Guess the mutation: a nanobody against a helix-turn-helix protein

The target is a helix-turn-helix domain protein from Microbacterium, a fold best known for binding DNA. The binder is a nanobody, a single antibody domain that usually grips its target with three loops, CDR1, CDR2 and CDR3, held on a framework. Both chains are numbered sequentially from their first residue.

Target sequence: MAVAQRALSTDGAAAYLDMPPATLAYWRSIGVGPKWFKLGRRVRYDRADLDSYIDVQREASQHGRQL
Starting nanobody sequence: QVQLQESGGGSVQAGGSLRLSCVASGSISNIMSIDWYRQAPGKQRELVAGITSNGRTLYGDFVKGRFTISRDNAKNTVYLQMDSLKPEDTAVYYCAANKLLGRSSYATYWGHGTQVTVSS

Computed backbone of the complex, before any changes:
């Protein structure tokens, strides 16, 4: 099922973002970064939330091009 | 937008000290944390230290005890005091700011990095 397969572990989310897993764990501990949730005792990241974080990051890193 | 400017990098002999500075400017409201990362050539970026808006600190396992992160809110500046430097600490050091943009929406802003070189 596409929705169930969009939830990633910390390691999977880290690979998806090209970030160390320790950074995601740190971000969770201080309340920043992509949204996450628990499924039982397991930390999960919805791919849509990871995509939203990436979109925000792309917009934040762009300076006005001469367009 | 948040602009981050690192300074204080350079070359030092092993056992020496450096103090890095990260000055934040622009739309700096709602910055929740400012952190230091480092990246050596061919290696993954790794967390060095972080400091939250309420002053809580966290250190990567490998640097705790030798480095100290601190914040001067009046200057919008975060410092990384690096003591007892080792050749393994040679890397580009980046500061990063995590800013709250709205409900549960965060952006991470990165500096351009400053080189630290520790020779034997």
């Amino acid at each position: 099922m596409a929705v169930a397969q969009r939830a990633l572990s910390t390691d999977g989310a880290a690979a998806y973002l090209d970030m160390p897993p320790a950074t995601l764990a740190y971000w969770r501990s201080i309340g920043v970064g992509p949204k996450w949730f628990k499924l039982g005792r397991r930390v999960r990241y919805d791919r849509a939330d990871l995509d939203s974080y990436i979109d925000v990051q792309r917009e934040a890193s762009q300076h006005g091009r001469q367009l | 937008q948040v602009q981050l400017q690192e300074s204080g990098g350079g070359s030092v002999q092993a056992g020496g000290s450096l103090r890095l500075s990260c000055v934040a400017s622009g739309s700096i409201s709602n910055i929740m944390s400012i952190d230091w990362y480092r990246q050596a050539p061919g290696k993954q970026r790794e967390l060095v230290a972080g400091i939250t808006s309420n002053g809580r600190t966290l250190y990567g396992d490998f640097v705790k005890g030798r480095f100290t992160i601190s914040r001067d809110n009046a200057k919008n500046t975060v410092y990384l005091q690096m003591d007892s430097l080792k050749p393994e600490d040679t890397a580009v050091y980046y500061c990063a700011a995590n800013k709250l943009l709205g409900r549960s929406s965060y952006a991470t802003y990165w500096g351009h990095g400053t080189q630290v070189t520790v020779s034997s």

Structures and outcomes alike come from a computational model that scores predicted interfaces; nothing here is measured in a laboratory.

The site on the target combines helix residues, among them Thr23, Tyr26, Trp27, Ile30, Tyr53, Gln57 and Ala60, with loop residues such as Pro20, Gly31, Val32, Gly33 and Lys35. In the starting design, the nanobody's Asp35 hydrogen-bonds to target Tyr26, which also touches binder Leu47 and Leu58. Binder Met32, Asn98 and Tyr106 gather around target Val32, and Tyr106 also bonds to the backbone of Gly31. Binder Tyr37 rests on Thr23, and Thr52 on Ile30. Thr108 bonds to Tyr53 through its side chain and to Gln57 through its backbone, while Tyr109 covers Ala60. Each design below changes the best design so far.

1. Asp35 sits in CDR1 of the nanobody. What does D35N do, swapping a negatively charged side chain for a neutral one of similar size? Result: the design is less likely to bind, by the model, and the starting design remains the best design so far. Asp35 had bonded to target Tyr26 and lain against its ring; for Asn35 the model finds no placement it trusts. Asparagine can still hydrogen-bond, so the missing negative charge may be what matters.

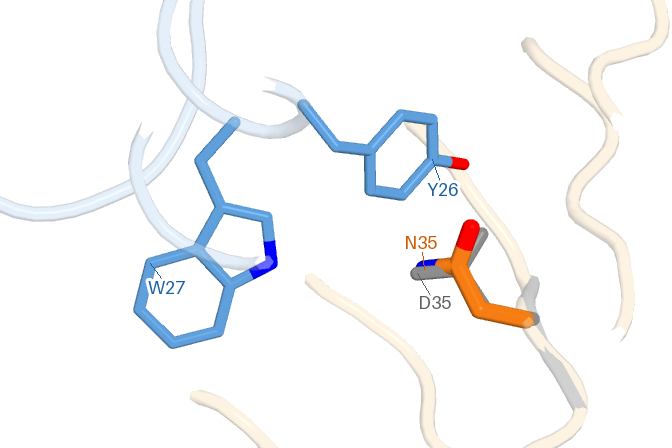
D35N laid onto the earlier design's pose, with the old side chain in gray, the new one in orange, and target Tyr26 and Trp27 in blue. These views use one predicted model apiece and draw its polar contacts as dashes; the description keeps to bonds found in a majority of the models.

2. Tyr109 lies near the end of CDR3. How does the interface take Y109R, which replaces an aromatic ring with a long, positively charged chain? Result: the mutation is expected to hurt binding, so it is not kept. Tyr109 had covered target Ala60, but Arg109 has no reliably predicted position. Ala60 offers a small nonpolar surface, which probably suits a ring better than a charge.

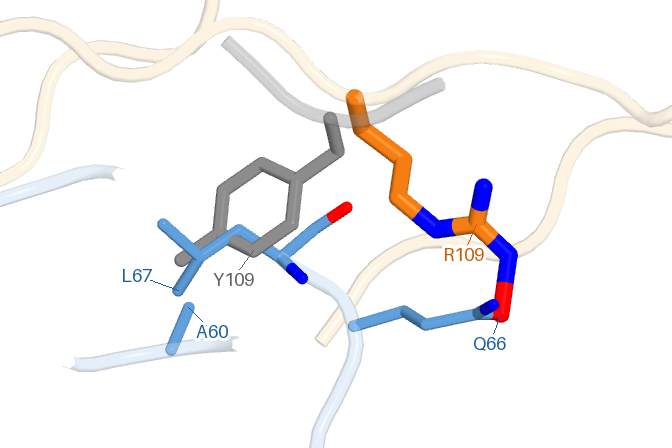
Y109R in close-up, with target Ala60, Gln66 and Leu67.

3. Two mutations now arrive together: T52M in CDR2 and A107M in CDR3. Can the interface make use of two longer, more hydrophobic side chains? Result: the predicted effect of the pair is negative, and the best design so far is unchanged. Thr52 had touched target Ile30, and Ala107 had only grazed Val56, Gln57 and Ala60; neither methionine is placed with confidence. Added bulk may be hard to fit, but the pair cannot show which mutation does the harm.

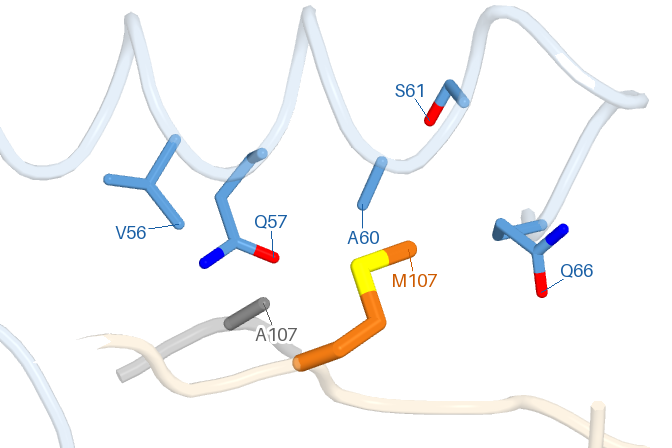
The A107M half of T52M + A107M, with target Val56, Gln57, Ala60, Ser61 and Gln66.

4. Tyr106 is in CDR3. What follows from Y106M, which gives up both the ring and its hydroxyl for a flexible, nonpolar chain? Result: the model sees practically no difference, and Tyr106 stays. The tyrosine side chain had bonded to the backbone of target Gly31 and rested on Val32. Met106 loses that bond but keeps the contact with Val32, so nonpolar contact may make up for the missing bond.

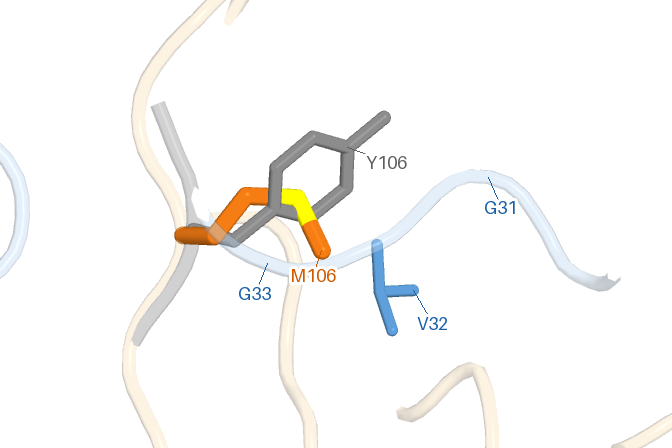
Y106M in close-up, with target Gly31, Val32 and Gly33.

5. Ile51 sits in CDR2, at the edge of the interface. Does I51V, which trims a nonpolar side chain by one carbon, matter? Result: predicted binding is about level, and the mutation is not carried forward. Both Ile51 and Val51 make only marginal contact with target Tyr26. A small trim in so slight a contact would be expected to change little.

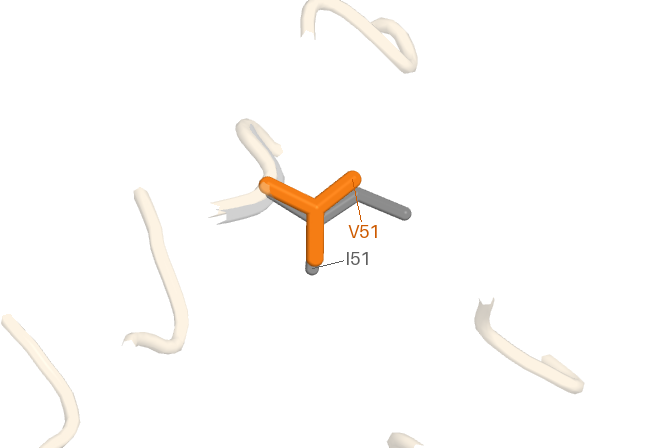
I51V in close-up, where no target residue is close enough to be drawn.

6. Thr108 is in CDR3. What does T108P do, putting a rigid ring where there was a small side chain with a hydroxyl? Result: a predicted loss, and Thr108 is retained. Thr108 had bonded to target Tyr53 through its side chain and to Gln57 through its backbone, whereas Pro108 has no dependable predicted pose. Proline restricts the backbone, which may disturb a position whose backbone takes part in binding.

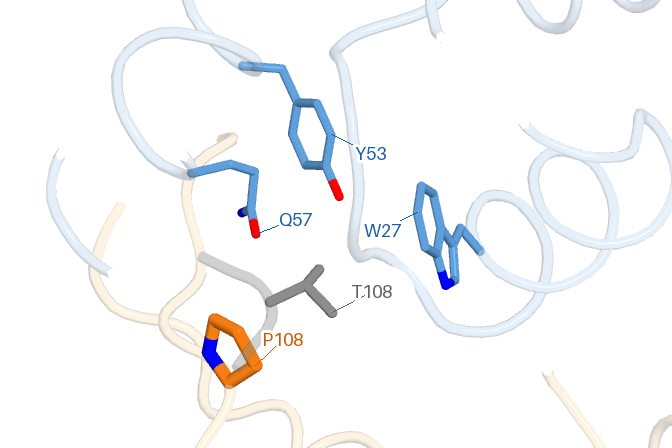
T108P in close-up, with target Trp27, Tyr53 and Gln57.

7. Leu58 belongs to CDR2. How does the design fare with L58N, a polar amide in place of a nonpolar side chain? Result: this one is more likely to bind, by the model, and becomes the best design so far. Leu58 had rested on target Tyr26, and Asn58 does the same. Elsewhere, binder Gln44 now touches target Pro20. Asparagine's polarity may suit the neighbourhood of tyrosine's hydroxyl, though the contacts at position 58 look much alike.

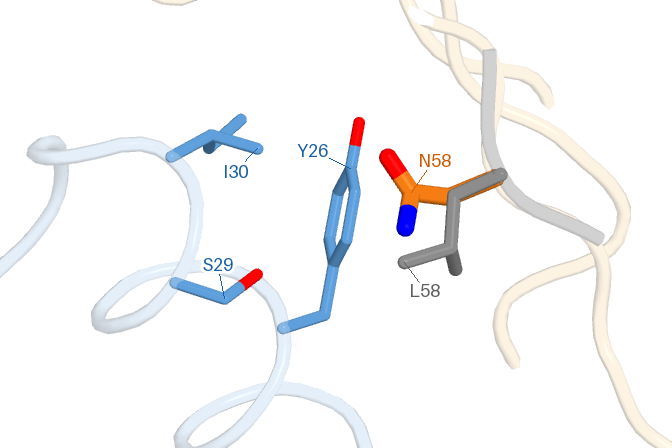
L58N in close-up, with target Tyr26, Ser29 and Ile30.

8. Ala107 in CDR3 is tested again, this time alone and in the design carrying Asn58. What does A107E do, replacing a tiny side chain with a longer, negatively charged one? Result: a large predicted loss, and Ala107 stays. The alanine had skimmed target Val56, Gln57 and Ala60; the model cannot place Glu107 with any assurance. Extra size and charge both look unwelcome here, and this test does not separate them.

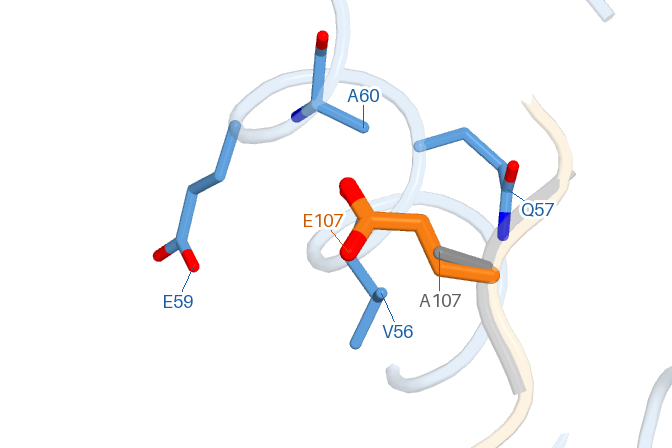
A107E laid onto the earlier design's pose, with target Val56, Gln57, Glu59 and Ala60.

9. Back to Tyr109 in CDR3. What does Y109F change, when it keeps the ring and removes only the hydroxyl? Result: the two designs are expected to bind about equally well, and Tyr109 is kept. Tyr109 and Phe109 both lie against target Ala60. The ring seems to do the work at this position, with the hydroxyl adding little.

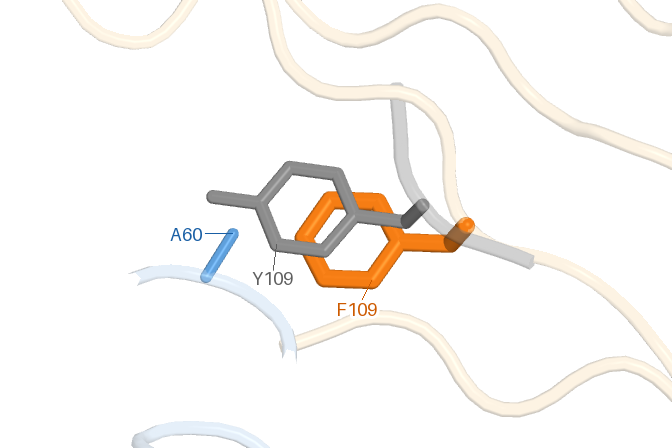
Y109F in close-up, with target Ala60.

10. Ser104 is in CDR3. What happens with S104G, which removes the side chain altogether? Result: the mutation is expected to help, and the design with Asn58 and Gly104 is now the best so far. Ser104 had just reached target Lys35; Gly104 lightly meets Lys35 and Gly33. Farther away, binder Gln1 gains contact with target His63, while Met32 loses its contact with Val32. These mixed changes do not explain the gain, though glycine's added flexibility may help the loop settle.

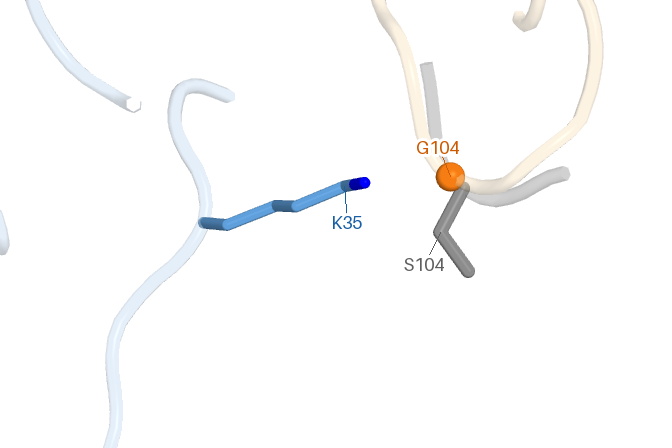
S104G in close-up, with target Lys35.

11. Tyr106 in CDR3 comes up once more. What does Y106T do, exchanging a large ring for a small side chain that still has a hydroxyl? Result: a predicted gain, so Thr106 joins the best design so far. Tyr106 had bonded to the backbone of target Gly31 and packed against Val32 and Gly33. Thr106 still packs there, but its side chain now bonds to the backbone of Gly33; the binder's own backbone keeps its bond to Gln57. Met32 regains Val32 and Gln44 bonds to Asp18, while Gln1 loses His63. A compact side chain with a hydroxyl may simply fit better.

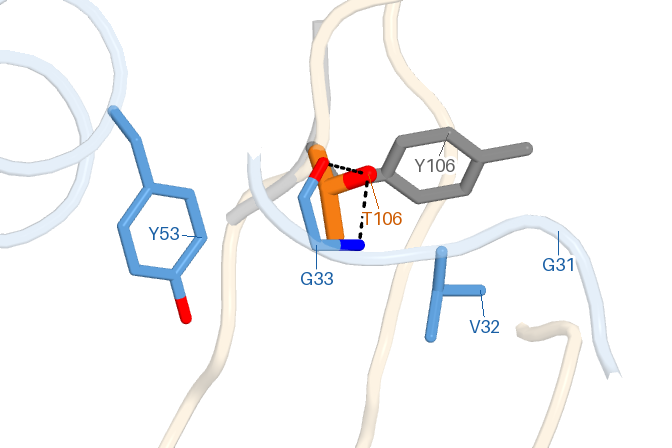
Y106T in close-up, with target Gly31, Val32, Gly33 and Tyr53.

12. Two CDR3 mutations are made together: L100R, which adds a positive charge, and T108L, which swaps a hydroxyl for a nonpolar chain. Where does the pair lead? Result: the predicted effect is positive, and both mutations are carried forward. Leu100 had brushed target Gly31 and Val32; Arg100 only brushes Gly31. Thr108 had bonded to Tyr53, a bond that Leu108 gives up for contact with Trp27, while its backbone still bonds to Gln57. The backbone bond from Thr106 to Gln57 is lost. Nonpolar contact with Trp27 is a plausible benefit, but the two mutations were never separated.

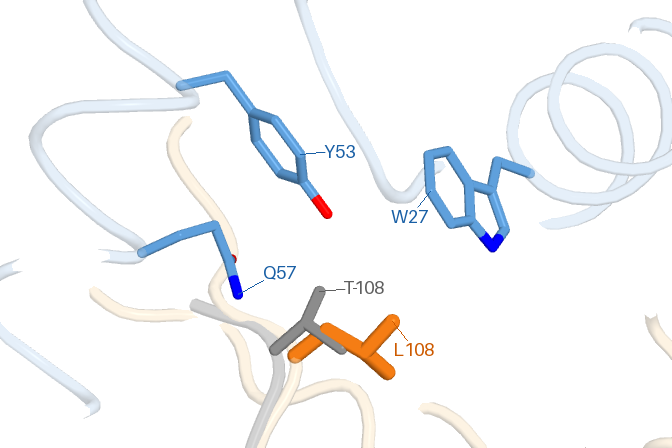
The T108L half of L100R + T108L, with target Trp27, Tyr53 and Gln57.

13. Arg56 sits in CDR2. Does R56N, which shortens the side chain and removes its positive charge, make a difference? Result: no real change is predicted, and Arg56 remains. Its side chain had bonded to the backbone of target Ser29, while Asn56 makes no steady contact with the target. That bond seems to carry little weight in the prediction.

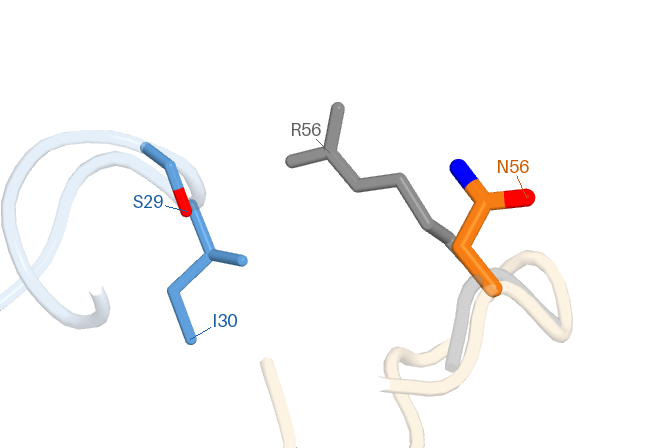
R56N in close-up, with target Ser29 and Ile30.

14. Asp35 in CDR1 is tested a second time. What does D35F do, setting a large nonpolar ring in place of the charged side chain? Result: the design is far less likely to bind, by the model, and Asp35 stays. Asp35 had bonded to target Tyr26 and touched its ring; Phe35 is given no trustworthy position. Phenylalanine is bulkier, uncharged and unable to hydrogen-bond through its side chain, any of which could be at fault.

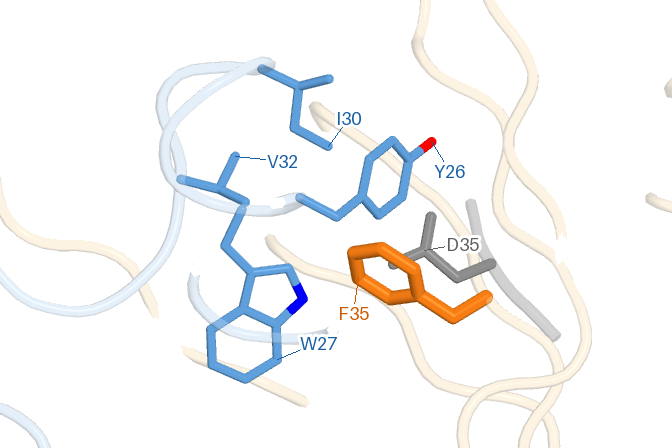
D35F in close-up, with target Tyr26, Trp27, Ile30 and Val32.

15. Position 108 in CDR3 now holds leucine. What does L108Y do, adding a larger aromatic ring with a hydroxyl? Result: a large loss is predicted, and Leu108 is kept. Leu108 had rested on target Trp27; Tyr108 touches both Trp27 and Met19, and the backbone bond to Gln57 survives. Around it, Tyr37 trades its bond to Trp27 for one to Thr23, and Gln44 loses Asp18 and Pro20. The larger ring may push its neighbours out of place, though the contacts alone do not account for so big a drop.

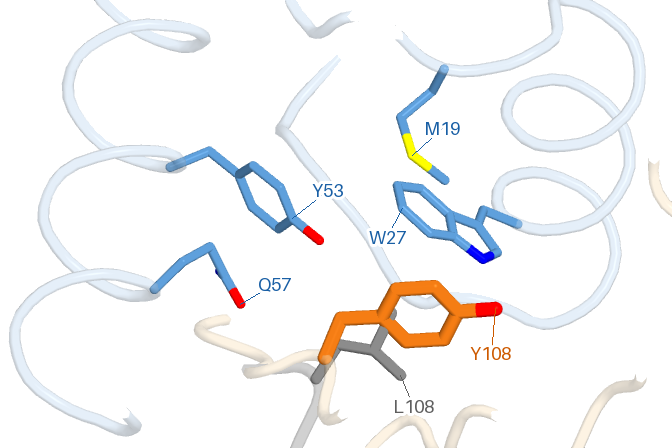
L108Y in close-up, with target Met19, Trp27, Tyr53 and Gln57.

16. Asn98 opens the tested stretch of CDR3. What does N98M do, replacing a polar amide with a longer nonpolar chain? Result: the mutation is expected to hurt, and Asn98 stays. Asn98 had lain against target Val32. Met98 touches Val32 and Trp27, and Thr106 regains its backbone bond to Gln57. Since contacts are gained, they do not explain the loss; the missing polar group may matter.

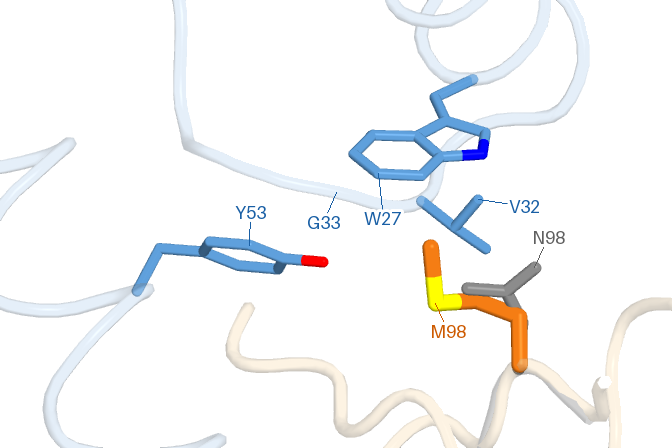
N98M in close-up, with target Trp27, Val32, Gly33 and Tyr53.

The overall best is therefore the design from trial 12, with L58N + S104G + Y106T + L100R + T108L. The model expects it to bind far better than the starting design, and it predicts this interface with confidence.

Final nanobody sequence: QVQLQESGGGSVQAGGSLRLSCVASGSISNIMSIDWYRQAPGKQRELVAGITSNGRTNYGDFVKGRFTISRDNAKNTVYLQMDSLKPEDTAVYYCAANKRLGRGSTALYWGHGTQVTVSS

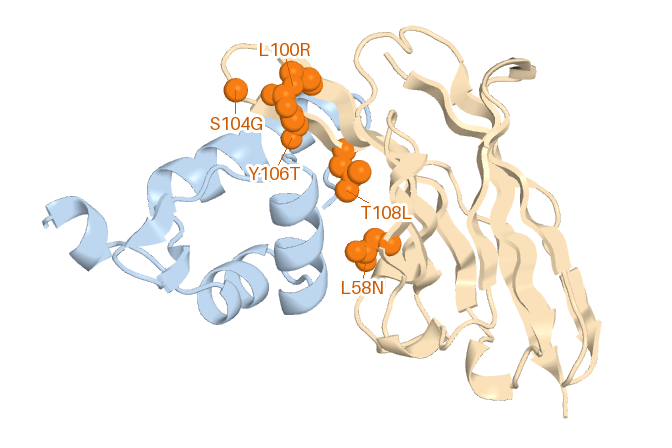
The whole final complex, with the target in pale blue, the binder in pale orange, and the side chains that differ from the start as orange spheres.

What does this target want from a binder? Around target Tyr26, the predictions favor a negatively charged Asp35, with Asn58 preferred to leucine; avoid a neutral amide or a large ring at 35. Near Val32 and Gly33, they favor a small side chain with a hydroxyl at 106 and asparagine rather than methionine at 98. Glycine at 104 is also favored, for reasons the contacts leave open.

Against Trp27, a nonpolar leucine at 108 looks suitable, though it arrived together with Arg100, so neither can claim the gain alone. Proline and tyrosine at 108 are best avoided. Over Ala60, position 109 needs an aromatic ring, with or without a hydroxyl, and not arginine. Position 107 should stay small: glutamate is strongly disfavored there, while methionine was tried only alongside T52M, which leaves the preference at 52 unsettled too. Positions 51 and 56 tolerate the single changes tried. Tyr37, Gln44 and Leu47 add framework contacts in the final model, but none was mutated, so their importance remains open.